User: My target is a P-II family nitrogen regulator from Actinomycetota.

Its sequence is: MKRIEAIIRPERLGQVAALLESAGINGFTITDVRGHGSSPQATGEYRGHQYQMLVAHKLLVSVFVEDDELDTAIAAIAGGATTGKAGDGFVAVSEVTATYRISTGAVEPTTP

The starting minibinder, 63 residues long, is: DLARHRQYEGDFELIFELSRDKNFNLYLFDKDGNELRRVSARSARDFIRQAAEIRRFIERALQ

Where does it sit?

Reply: It lies across two target helices, one carrying R12, Q15, L19 and S22, the other running from acidic E69 and D71 to small A75, A78 and G79. The binder's strands cover both, and its helix reaches the target loop from T82 to K85. All structures and binding effects here are computed rather than measured, and could be mistaken.

User: The first round is Q7->E. Does it make the predicted association less stable?

Reply: No, the modelled association becomes more stable, and this is now the current lead. On the binder's first strand, Q7 hydrogen-bonds to the backbone of target Q15. Glutamate still rests against Q15 and forms a salt bridge with target R12, replacing the one from binder E9. Position 7 may be the better place from which to meet that positive charge.

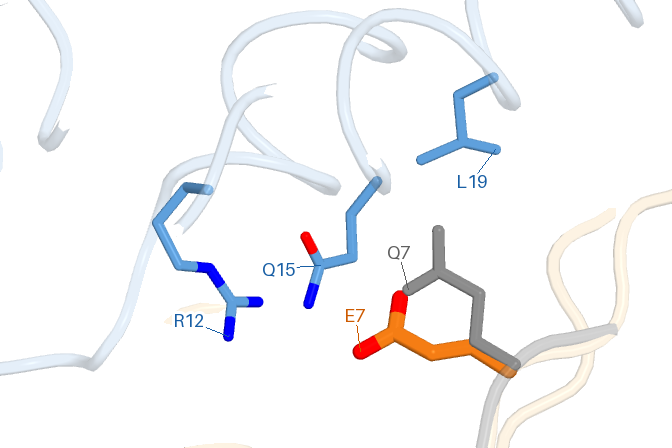
Q7->E beside target R12, Q15 and L19, with the old side chain gray, the new one orange and target residues blue. Dashes in these pictures mark polar contacts in a single prediction; the text counts only contacts that most of the models share.

User: What's the likely effect of F16->K + A52->R + E59->N?

Reply: Likely a large loss in binding. F16, on the second strand, covers target L19 and G79. Lysine hydrogen-bonds to the G79 backbone but leaves L19 and brings a positive charge near target R12. On the binder helix, position 52 only grazes the target either way, while 59 trades a salt bridge with target K85 for a hydrogen bond to the T83 backbone. The lysine is a plausible culprit, though this round doesn't isolate it.

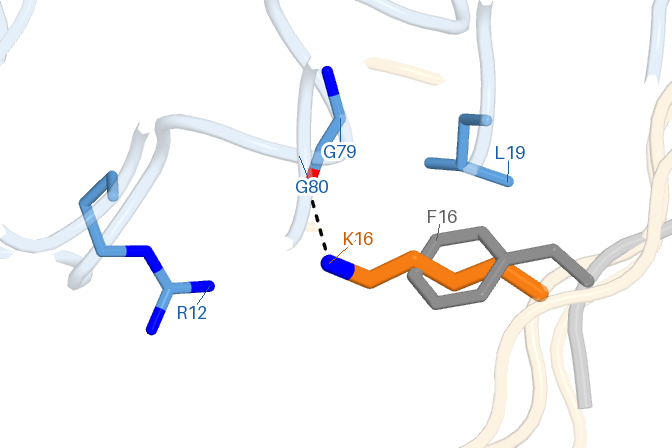
F16->K with target R12, L19 and G79.

User: Is the A51->L variant predicted to retain less affinity than the current lead?

Reply: Yes, it is expected to retain far less. Helix residue A51 just brushes target T82, whereas leucine presses against G79 and T82. Elsewhere, binder K22 loses its salt bridge with target D71. There may be too little room for leucine without shifting the binder.

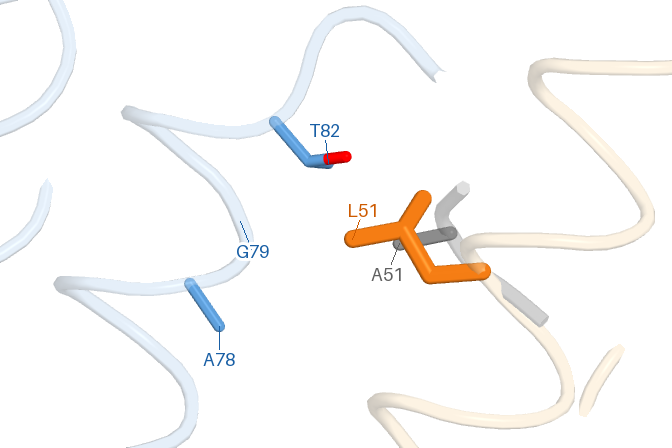
A51->L with target A78, G79 and T82.

User: Does H5->L + S43->T + E59->N destabilize the modelled complex?

Reply: No, it is predicted to be more stable, so all three mutations join the current lead. On the first strand, leucine keeps histidine's contact with target L19 and touches Q15 instead of A18. Loop position 43 still only skims target D71, and N59 again swaps the bridge to target K85 for a bond to the T83 backbone. No single mutation can take the credit.

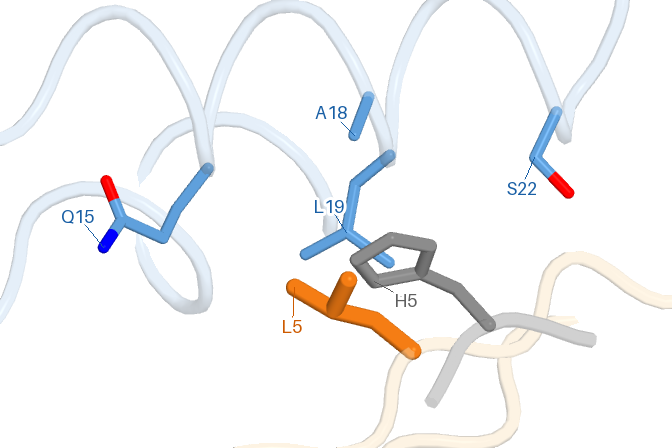
H5->L with target Q15, A18, L19 and S22.

User: What should I expect from F16->K alone?

Reply: Likely a loss in binding, so phenylalanine stays. Lysine again gives up target L19 and sits near R12. Its hydrogen bond to the target's G79 backbone apparently cannot repay the lost hydrophobic contact and the charge repulsion.

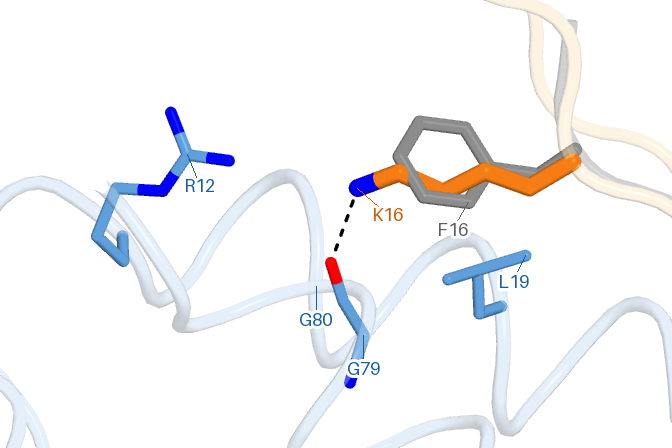
F16->K beside target R12, L19, G79 and G80.

User: Does K22->P + N34->R + A51->L have less predicted affinity than the current lead?

Reply: Yes, its computed affinity is far lower. K22, on the third strand, lies against target D71, and proline loses that contact. Proline also lacks the backbone NH that strands use for pairing. Loop position 34 has no lasting target contact before or after. L51 again pushes against target G79 and T82, a change already unfavorable alone.

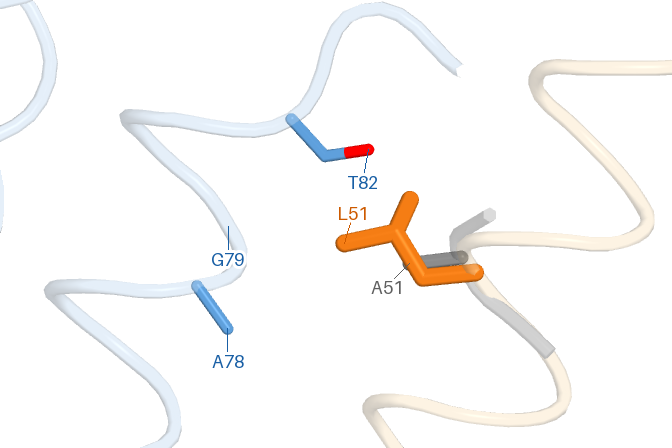
A51->L beside target A78, G79 and T82.

User: Does F47->I make the computed association less stable?

Reply: Yes, much less stable in the prediction. F47, on the binder helix, rests on target A75. Isoleucine keeps that contact and adds target D71, but binder R4 loses its backbone hydrogen bond to target S22, and binder R20 no longer lies against target E69. A flat ring may fit this alanine-rich surface better than a branched side chain.

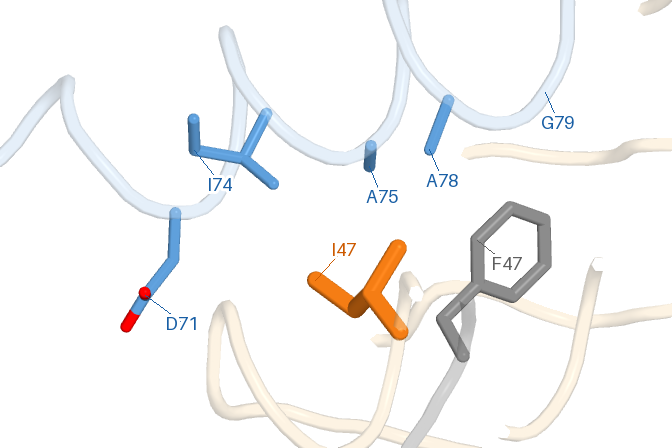
F47->I with target D71, I74, A75, A78 and G79.

User: What's the likely effect of L5->E?

Reply: Likely a gain in binding, and E5 enters the current lead. Leucine touches target Q15 and L19. Glutamate lies along A18, L19 and S22 and hydrogen-bonds to S22. Its carbon stem probably supplies packing while its polar tip satisfies the serine. Binder A44 and F47 also gain contacts with target A75 and G79, respectively.

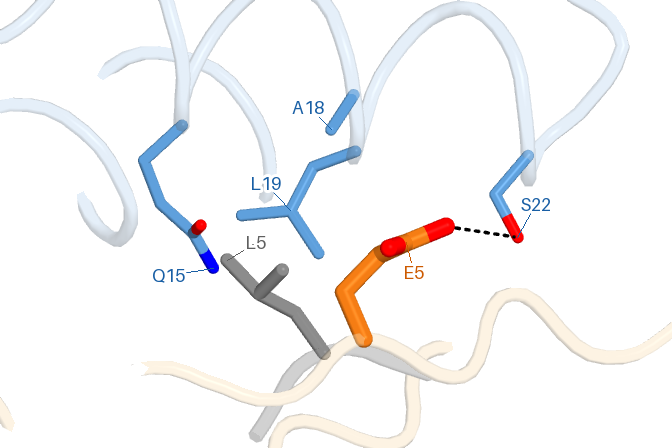
L5->E with target Q15, A18, L19 and S22.

User: On this background, does F16->K retain less modelled affinity?

Reply: Yes, far less is predicted. This time lysine keeps contact with target L19 and bonds to the G79 backbone, but it is still close to R12. Simply touching L19 seems insufficient, which suggests that this spot suits an uncharged ring better than a positive side chain.

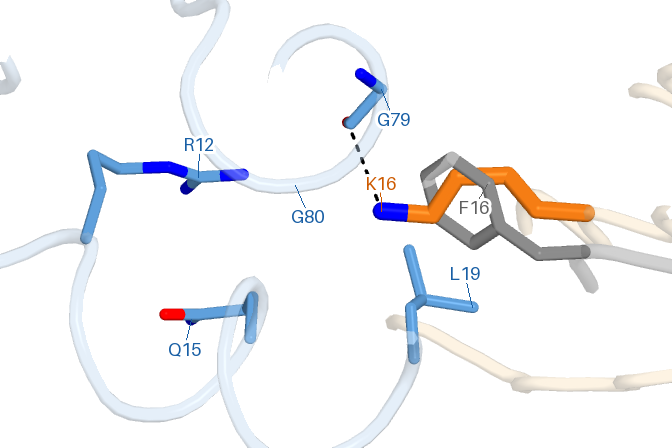
F16->K among target R12, Q15, L19 and G79.

User: Does E5->L + A51->L + R55->A weaken the predicted association?

Reply: Yes, the modelled complex is far less stable. L5 gives up the hydrogen bond to target S22, and L51 now meets target A78. On the binder helix, R55 lies against target T82 and T83 and bonds to the T82 backbone, while alanine keeps only the T83 contact. The bridge to target R12 also reverts from binder E7 to E9. Any of these changes could contribute.

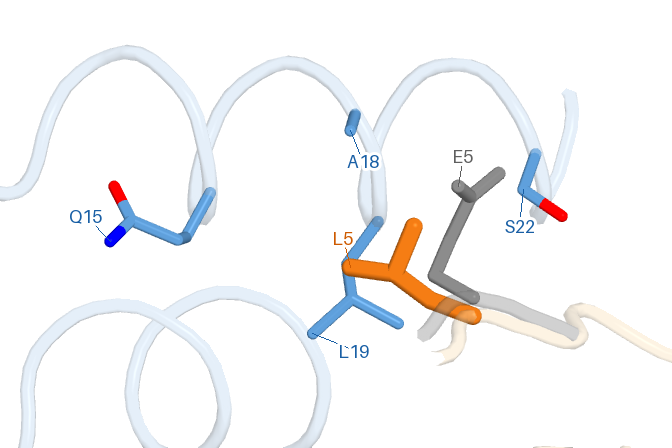
E5->L with target Q15, A18, L19 and S22.

User: How is R20->T + K22->Y + F24->M likely to fare?

Reply: A large loss in binding is likely. Binder R20, in a loop, and K22 form salt bridges with target E69 and D71. Both vanish, although T20 still touches E69 and makes a backbone hydrogen bond to target T72. On the third strand, F24 spans target D71, T72 and A75, but methionine reaches only D71. Lost charge pairing and reduced coverage may both matter.

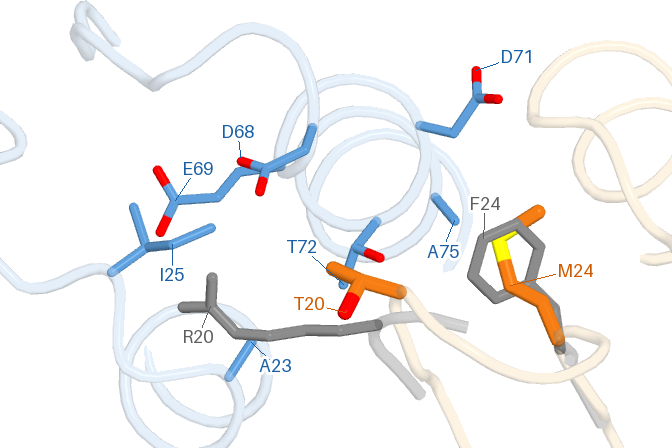
R20->T + F24->M with target E69, D71, T72 and A75.

User: Is L18->I expected to retain less affinity than the current lead?

Reply: Yes, predicted affinity falls. From the second strand, L18 reaches target L19, A75 and A76, bridging the two helices. Isoleucine merely grazes target A23 and T72, and binder S19 loses its backbone hydrogen bond to T72. The two side chains are the same size, so branching nearer the backbone probably spoils the fit.

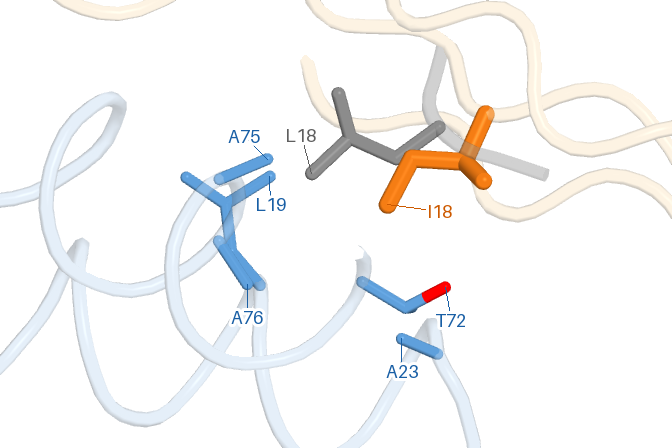
L18->I with target L19, A23, T72, A75 and A76.

User: Does E5->V + A52->L + R55->V make the modelled association less stable?

Reply: Yes, it is predicted to be far less stable. The binder cannot be placed reliably, so there are no new contacts to explain the result. Valine side chains cannot make the hydrogen bonds that E5 and R55 offer target S22 and T82, and leucine adds bulk where A52 skims the target loop, but these are only possible causes.

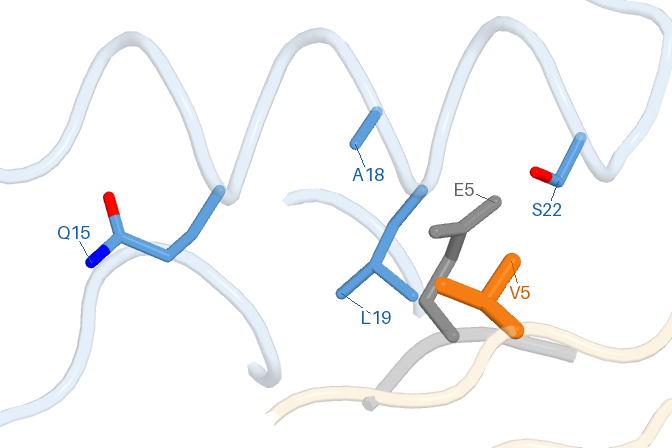
E5->V with target Q15, A18, L19 and S22.

User: What's the likely effect of T43->L?

Reply: Likely no real change in binding, so T43 stays. Threonine only brushes target D71, and leucine makes no lasting contact. A few contacts drop away elsewhere, but this loop position seems peripheral.

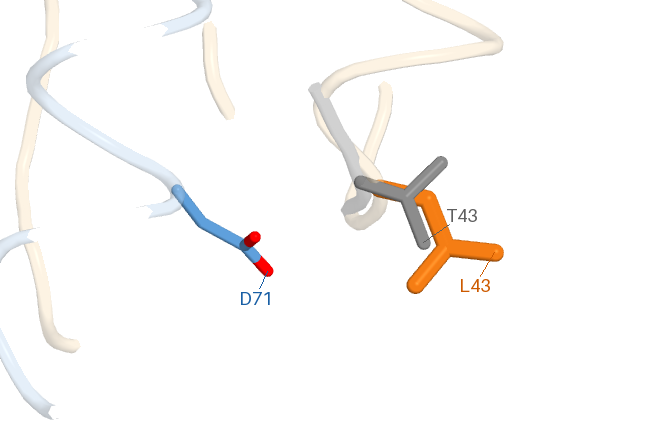
T43->L with target D71.

User: Does E7->Q + S19->Y + F47->K retain less computed affinity than the current lead?

Reply: Yes, far less is expected. Its placement is too uncertain to read contacts from. In the current lead, E7 pairs with target R12, the S19 backbone bonds to target T72, and F47 covers target A75 and G79. Neutralizing the acid and putting a charge on that nonpolar patch could both hurt, while tyrosine's part is unclear.

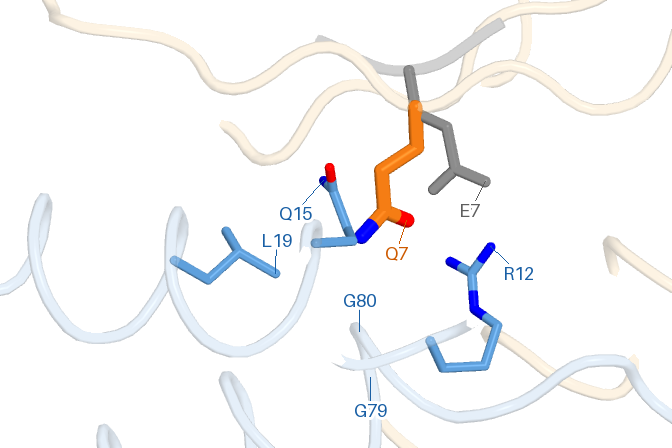
E7->Q, with the variant laid onto the earlier design's pose, near target R12, Q15 and L19.

User: Does R55->K destabilize the predicted complex?

Reply: No, modelled stability is about the same, and R55 stays. Lysine keeps the contacts with target T82 and T83 and the bond to the T82 backbone, and it is likewise near positive R12. Either long hydrogen-bond donor seems to serve.

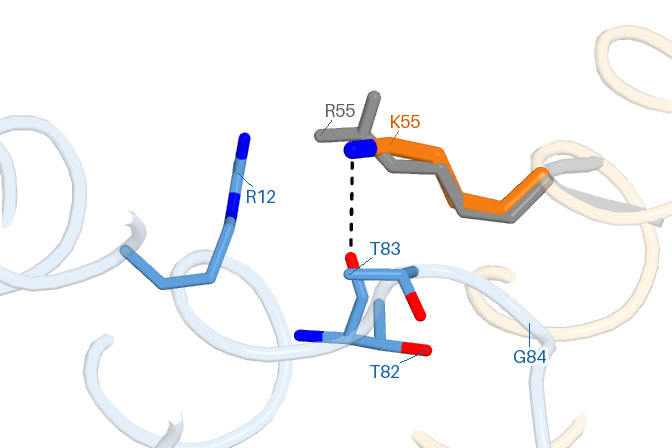
R55->K with target R12, T82, T83 and G84.

User: What is N59->D likely to do?

Reply: Predicted binding hardly changes, so N59 stays. Aspartate exchanges the hydrogen bond to the target's T83 backbone for a salt bridge with K85. Binder R20 also switches its bridge from target E69 to D68. The gains and losses may roughly cancel.

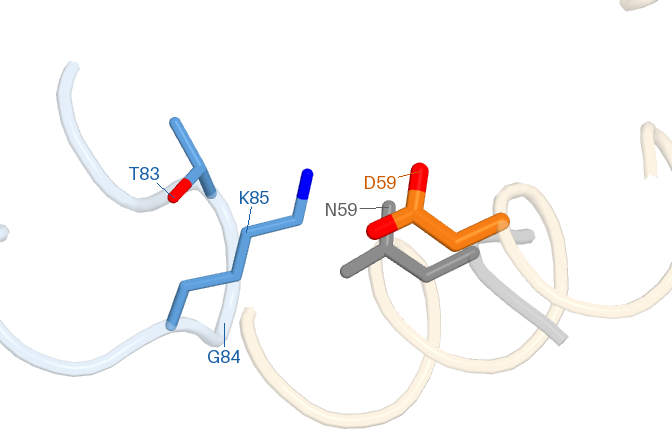
N59->D with target T83, G84 and K85.

User: Is K22->Y + A44->H + N59->Q predicted to retain less affinity than the current lead?

Reply: Yes, computed affinity is far lower. No dependable arrangement emerges, leaving the cause uncertain. Tyrosine removes the charge that pairs with target D71, and histidine may crowd the spot where helix residue A44 nestles against target D71, I74 and A75. Glutamine lengthens the side chain that bonds to target T83.

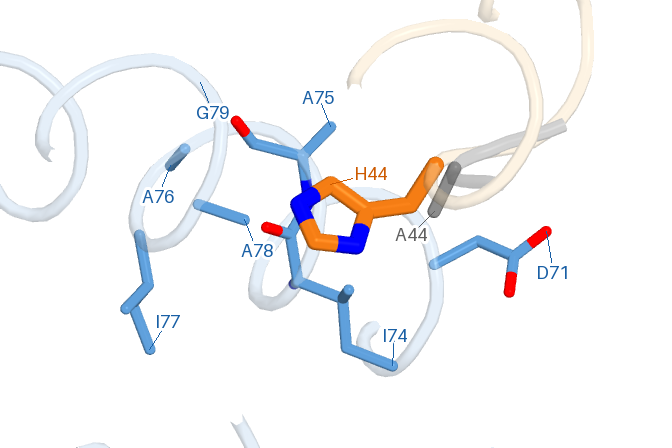
A44->H, with the variant laid onto the earlier design's pose, near target D71, I74 and A75.

User: Which design comes out best overall?

Reply: The one carrying H5->E + Q7->E + S43->T + E59->N. Its predicted binding is far better than the starting design's, and its interface is modelled with confidence.

Its sequence is: DLAREREYEGDFELIFELSRDKNFNLYLFDKDGNELRRVSARTARDFIRQAAEIRRFINRALQ

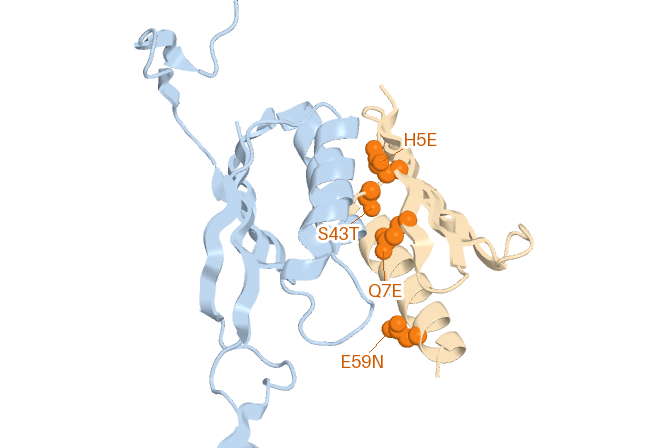
The whole final complex, with the target pale blue, the binder pale orange and side chains that differ from the start as orange spheres.

User: What does this target want from a binder?

Reply: The predictions favor a closely fitted hydrophobic center: binder F16 over target L19 and G79, L18 between the helices, and F47 over target A75 and G79, flanked by binder F24, A44 and I48. On the first strand, they favor glutamates at 5 and 7, facing target S22 and R12. Positive residues at binder 20 and 22 complement target E69 and D71, though that evidence comes from combined mutations. Facing the target loop, arginine or lysine serves at 55 and asparagine or aspartate at 59, while peripheral 43 accepts threonine or leucine.

The predictions argue against lysine at 16, isoleucine at 18 or 47, and leucine's bulk at 51, and less directly against enlarging 44. In the center, a side chain appears to need the matching shape as well as a nonpolar surface.